The target is bleomycin resistance protein.

Target sequence: MEARLYVYLSYADAPAALEWLQEVGFEIVRRQDGPNDTVVHAEARMGEAVVMLASSDAGYQRPPLVGQSTGQGLYLLVGDVDDFHRRAVAAGGISVIEPEDTEWGSRRSRVLDPQGQEWSAGTYQPGS

Starting minibinder sequence: NRRRYYYVKEFREEATERAREKNTSDIESVVYEAERDRNGDYDPDDSTTTVYFEDGDRRTYRRR

Predicted starting complex, target first:
Amino acid sequence: MEARLYVYLSYADAPAALEWLQEVGFEIVRRQDGPNDTVVHAEARMGEAVVMLASSDAGYQRPPLVGQSTGQGLYLLVGDVDDFHRRAVAAGGISVIEPEDTEWGSRRSRVLDPQGQEWSAGTYQPGS
Amino acid sequence: NRRRYYYVKEFREEATERAREKNTSDIESVVYEAERDRNGDYDPDDSTTTVYFEDGDRRTYRRR
């Protein structure tokens, strides 16, 4: 069976999340707005990476992202980890791991976006 | 690219305003979509915004 994996993010303030994503280098390729400044569905792209997101509308209780780890994070394979990290922090993200070289010959960083979603960026190619 | 970011936001807002001049019913949805070029890559400079009204009308605007 063949499959592709795509992340789907729910944000309390999806318009603001899209602005942050654009500042870090994503391009909006699809955005569907509903009433009251909601985002029903959006797709943002950076190279081959595609992120889906929408305004939070779940009817179930979720833990807040800020102040606690969900145990999940996103990983972006990028060519310039330092540039990505600089953009992410300048746009309002919070550095969790400053850009660093790993013991395995790769470079990585980690930020929280303004709404608490964890983003790692690195030069290591997973699954290879 | 900050210039492309402002163009997308400006386009959506402008298309919505133009659509409101033609139909005063409530807007149900506004859908922006970038077109693909011949290589399959998205091109924000060739994009559409469609405004869907609750009365069933819709208006589509193309950037350029």

Every structure and effect here is a computational prediction, judged at the binding interface rather than measured.

We begin with V to Q at position 8, in the binder's first helix, where valine makes no steady contact with the target. This candidate is a far better predicted binder. The glutamine hydrogen bonds to the backbone of target I28, probably because it has the reach and the polar tip that valine lacks. This becomes our template, the best design so far, on which further swaps are made.

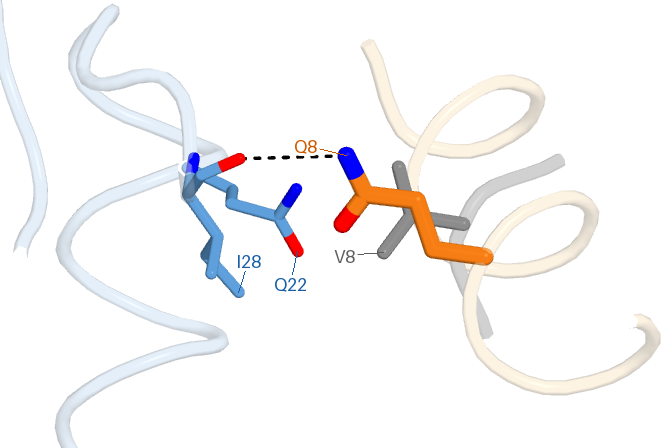
V to Q at binder position 8 near target Q22 and I28, with the old side chain gray, the new one orange and target residues blue. Dashes in these pictures mark polar contacts in a single prediction; only those that persist from model to model count as bonds in the text.

Now take R to N at position 2 together with Y to D at position 32. The helical R2 forms a salt bridge with target E23, while Y32, in the binder's first strand, pairs backbone to backbone with target R31. The combination is predicted to be strongly deleterious. No reliable complex emerges. Losing either the charge pair or the aromatic ring could be responsible, and the template stays.

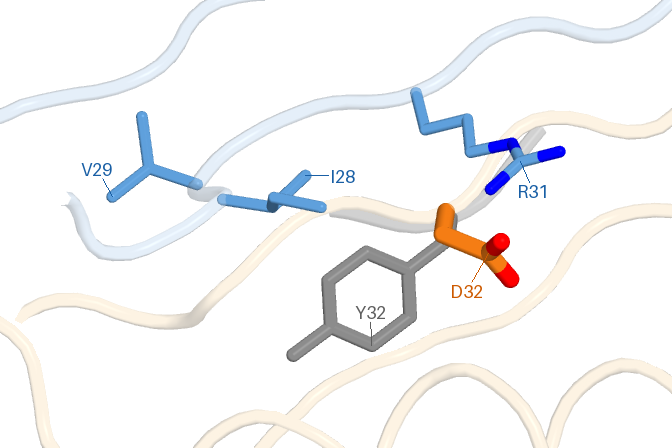
Y to D at binder position 32, with target I28, V29 and R31.

What about Y to H at position 32 alone, again at the residue paired with target R31? We get a much poorer predicted binder and keep tyrosine. The backbone bond survives, and binder R36 gains a salt bridge with target E27, but binder Y42, in a loop, loses its packing against target V29 and R45. A smaller, more polar ring may support this part of the interface less well.

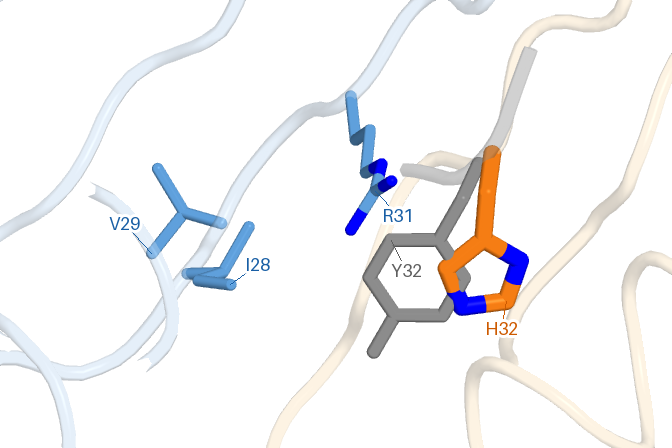
Y to H at binder position 32, with target I28, V29 and R31.

Further along the strand we try A to F at position 34. Alanine rests against target V29 and hydrogen bonds to its backbone. The swap is predicted to be neutral, so it is not kept. Phenylalanine preserves those contacts and extends to target E27 and I28. There seems to be room for a ring, but touching more of the target brings no clear gain.

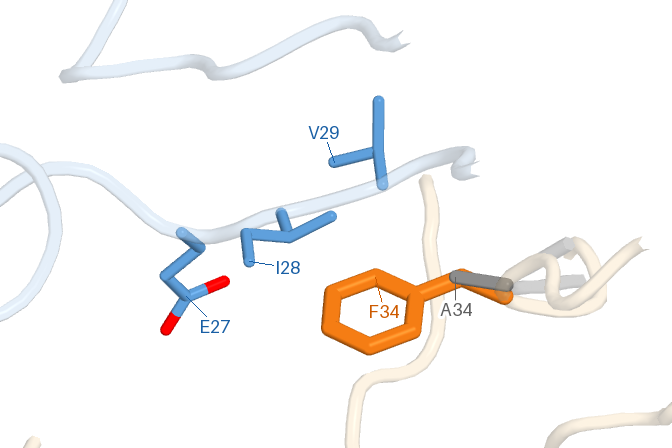
A to F at binder position 34, with target E27, I28 and V29.

The next candidate combines V to Y at position 30 with A to I at position 34. These strand residues make backbone bonds to target D33 and V29, respectively. It is a far poorer predicted binder, and we set it aside. Both bonds persist, while tyrosine adds packing on target D33 and isoleucine on target E27. The contacts do not explain the decline, and we cannot divide it between the swaps.

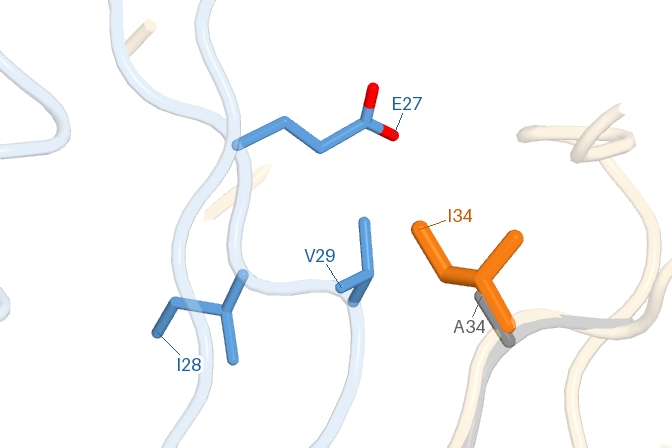
A to I at binder position 34, with target E27, I28 and V29.

Consider R to D at position 12 with E to M at position 28. The helical R12 lies against target R31, despite their like charges, and forms a salt bridge with target D33. Binder E28 only grazes target D33, G34 and P35. These swaps are predicted to be highly deleterious and are dropped. The model finds no convincing way to dock the binder. Reversing the charge at position 12 is a plausible cause, though this pair cannot establish it.

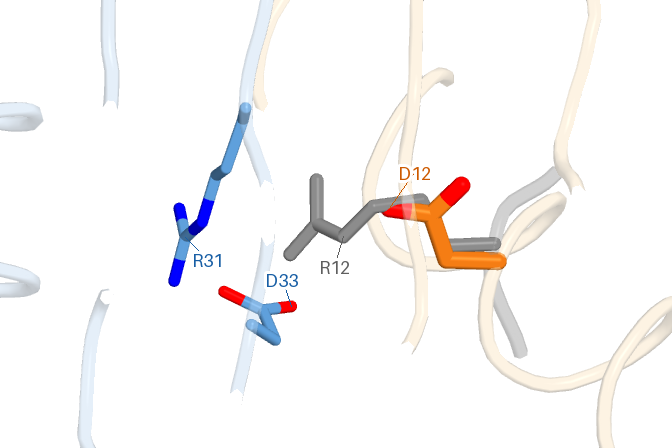
R to D at binder position 12, with target R31 and D33.

In the first helix we make Y to F at position 7 and T to I at position 16, neither of which steadily touches the target. The result is a poorer predicted binder, leaving the template in place. The more hydrophobic replacements make no lasting contact either, so the interface offers no explanation.

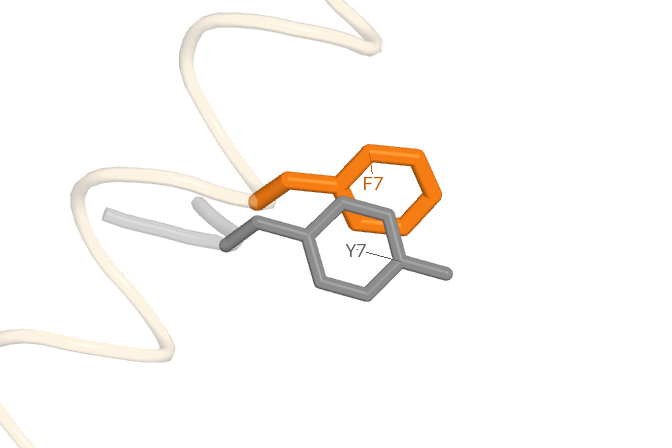
Y to F at binder position 7, with no target residue close enough to draw.

Another candidate pairs Y to E at position 7 with A to I at position 34. The tyrosine has no steady target partner, and the alanine packs and pairs with target V29. Together they are predicted to be beneficial, and both enter the template. Glutamate stays clear of the target, while isoleucine keeps the V29 contacts and reaches target E27. Binder Y5 also gains packing on target L18 and I28 and a hydrogen bond to the backbone of target P15. Fuller packing may help, but this comparison credits neither swap alone.

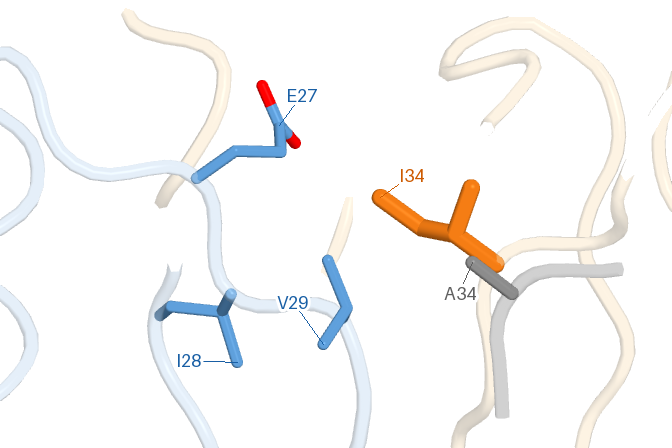
A to I at binder position 34, with target E27, I28 and V29.

Next comes E to D at position 33, a strand residue that forms a salt bridge with target R30. Here the candidate is a poorer predicted binder, so glutamate stays. Aspartate still makes the bridge, but binder R4 loses its own with target E27. Perhaps the shorter side chain reaches its partner only by shifting the binder.

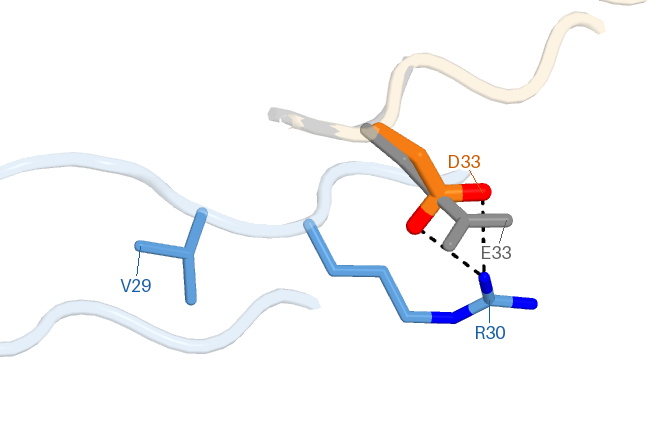
E to D at binder position 33, with target V29 and R30.

We also try E to R at position 33 with Y to F at position 42. The glutamate pairs with target R30, and the tyrosine lies against target V29 and R45. The predicted effect is severely deleterious, and neither is kept. The binder has no dependable placement. An arginine facing target R30 would be expected to repel it, although the missing tyrosine hydroxyl could also matter.

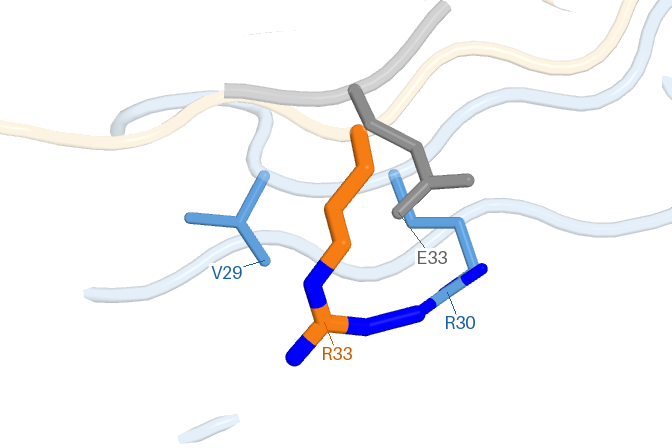
E to R at binder position 33, with target V29 and R30.

Now we take R to D at position 12 by itself, replacing the arginine that packs on target R31 and bridges to target D33. This makes a much poorer predicted binder, and arginine remains. Aspartate forms a salt bridge with target R31 but sits near the like charge of target D33. Binder K9 now bridges to D33 while approaching R31, and binder Y5 loses its bond to target P15. Trading charge partners seems not to replace the arginine's reach and packing.

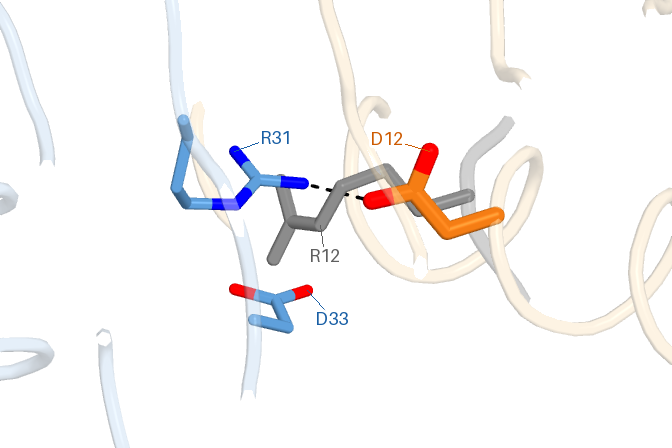
R to D at binder position 12, with target R31 and D33.

Back on the strand, we combine Y to F at position 32 with I to A at position 34. The tyrosine pairs with the backbone of target R31, and the isoleucine contacts target E27 and V29. The pair is predicted to be neutral, and the template is unchanged. Both backbone bonds hold. Phenylalanine packs on target I28 while alanine gives up target E27, so a gain and a loss may be cancelling.

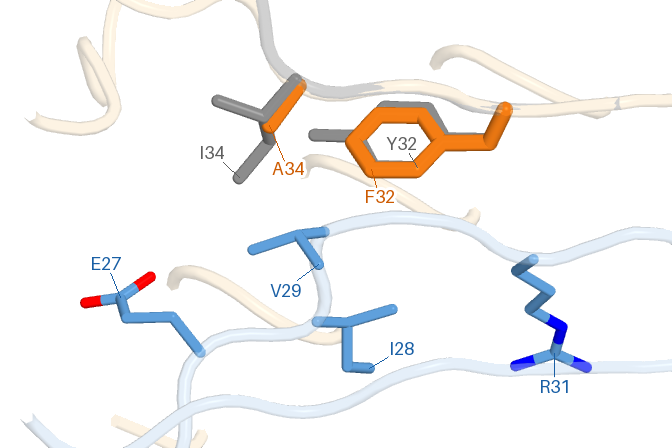
Y to F at binder position 32 and I to A at position 34, with target E27, I28, V29 and R31.

Suppose we make only Y to F at position 32, opposite target R31. This candidate is a better predicted binder and becomes the template. The backbone pairing is unchanged. Elsewhere, binder R2 gains a backbone hydrogen bond with target Q22, and binder Q8 recovers its bond to target I28, which had lapsed, while binder Y5 lets go of target P15 and L18. A large ring without a polar group may let the helix settle differently. Since the same swap brought no gain alongside alanine at position 34, isoleucine appears to contribute too.

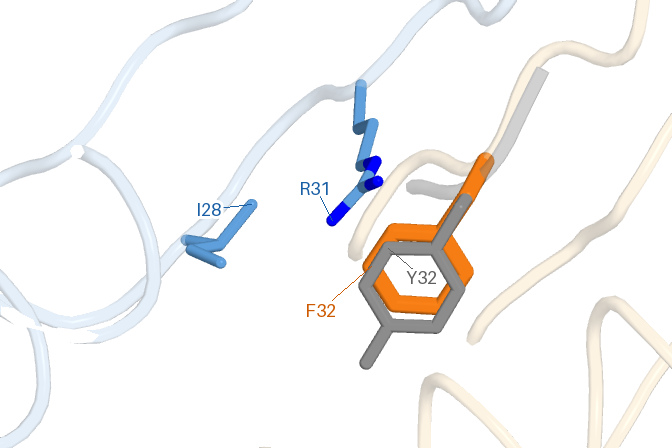
Y to F at binder position 32, with target I28 and R31.

Then there is I to V at position 34, where isoleucine packs on target E27 and V29. The prediction is neutral, and isoleucine stays. Valine keeps the packing and backbone bond with V29 but loses E27, while binder F32 gains packing on target R31. A branched, strand-friendly side chain may matter more here than touching E27.

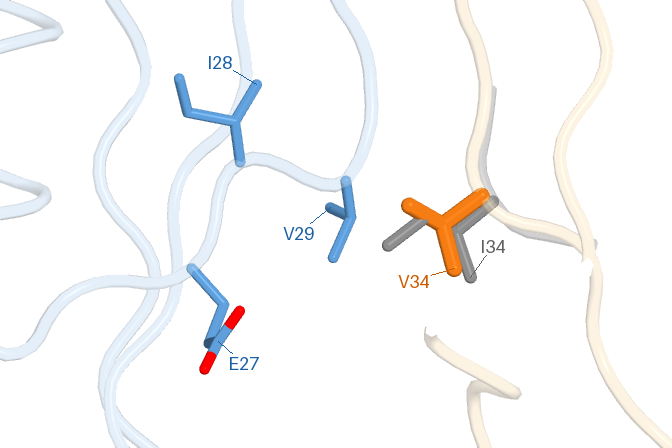
I to V at binder position 34, with target E27, I28 and V29.

We turn to V to T at position 30 with F to V at position 32, whose backbones pair with target D33 and R31. The candidate is a far poorer predicted binder and is discarded. Those bonds remain, but binder R2 loses its bond with target Q22, and binder R4 and I34 lose their salt bridge and packing, respectively, with target E27. Either the added polarity or the missing ring might disturb how the helix and strand sit together.

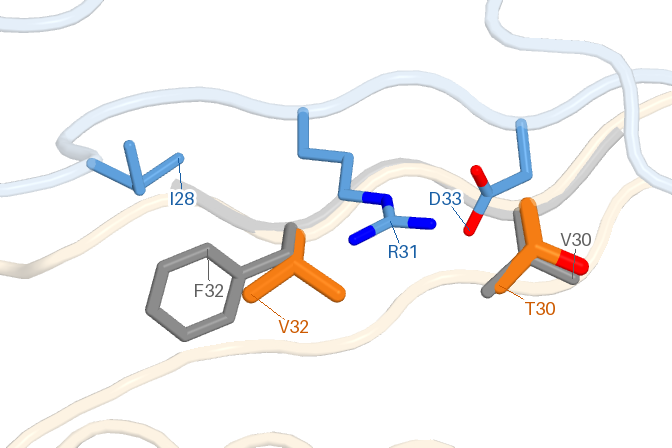
V to T at binder position 30 and F to V at position 32, with target I28, R31 and D33.

In the helix we try Y to L at position 5, where tyrosine lies across target E19, Q22 and I28. This swap is predicted to be deleterious, so tyrosine is retained. Leucine touches E19 and Q22 but not I28, and binder R2 and Y6 lose their hydrogen bonds with target Q22 and E19. The longer aromatic side chain probably spans the target's helix and strand more effectively.

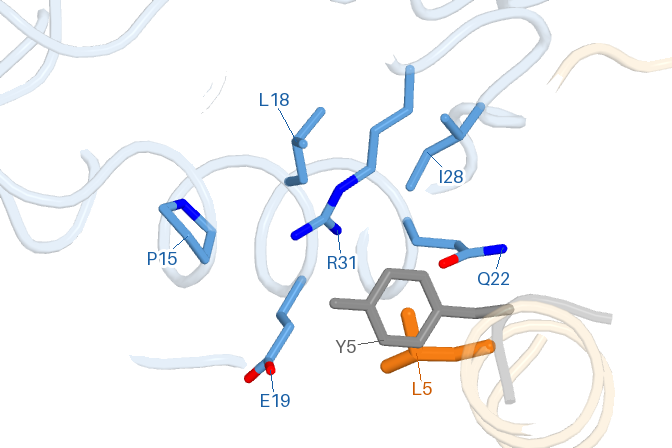
Y to L at binder position 5, with target P15, L18, E19, Q22, I28 and R31.

Now consider R to A at position 4 with R to N at position 12. These helical arginines form salt bridges with target E27 and D33, and pack on target E27 and R31, respectively. We get a much poorer predicted binder and keep both arginines. No trustworthy bound arrangement appears. Removing positive charges that face acidic partners is a likely cause, though their shares are unknown.

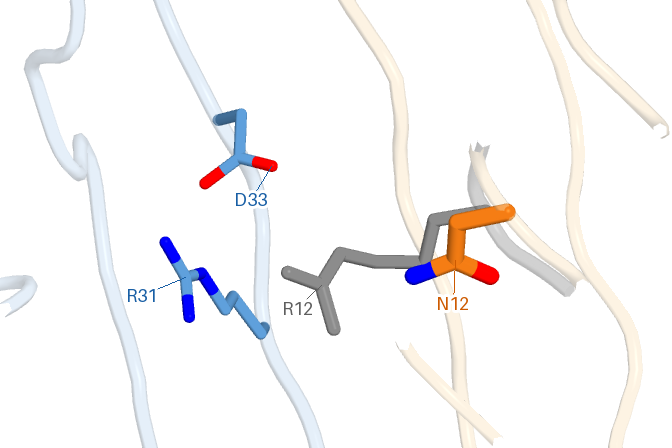
R to N at binder position 12, with target R31 and D33.

The best design overall carries Y to E at position 7, V to Q at position 8, Y to F at position 32 and A to I at position 34. It is a far better predicted binder than the start, with a confidently modelled interface.

Final sequence: NRRRYYEQKEFREEATERAREKNTSDIESVVFEIERDRNGDYDPDDSTTTVYFEDGDRRTYRRR

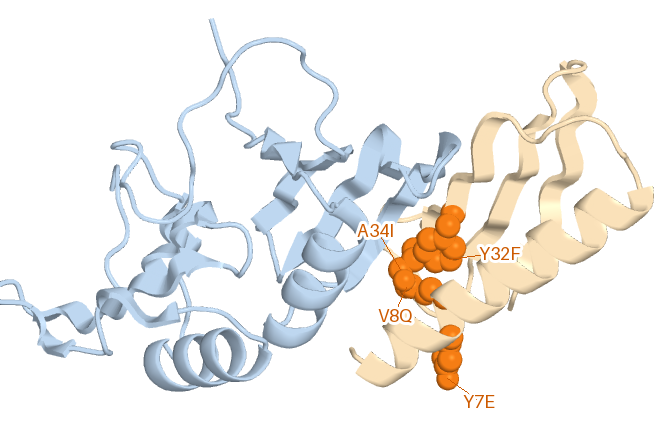
The final complex, with the target pale blue, the binder pale orange and side chains that differ from the start as orange spheres.

So what does this target want? The predictions favor a binder strand whose positions 30, 32 and 34 pair with the backbone of target D33, R31 and V29. Position 32 does best with a large nonpolar ring, and position 34 with isoleucine or valine. Valine is the safest choice at position 30, although its replacements were only tried alongside other swaps. Position 33 prefers glutamate facing target R30, and binder V31 and Y42 supply packing against target Q32 and against V29 and R45, respectively.

On the binder's helix, the predictions favor tyrosine at position 5 across target E19, Q22 and I28, glutamine at position 8 to reach the backbone of target I28, and arginine at position 12 beside target R31 and D33. Binder Y6 hydrogen bonds to target E19, and arginines at positions 2 and 4 complement target E23 and E27, though none of these was tested alone. The predictions argue against aspartate at positions 12 and 33, histidine at position 32 and leucine at position 5, and against assuming that an added contact means a better binder.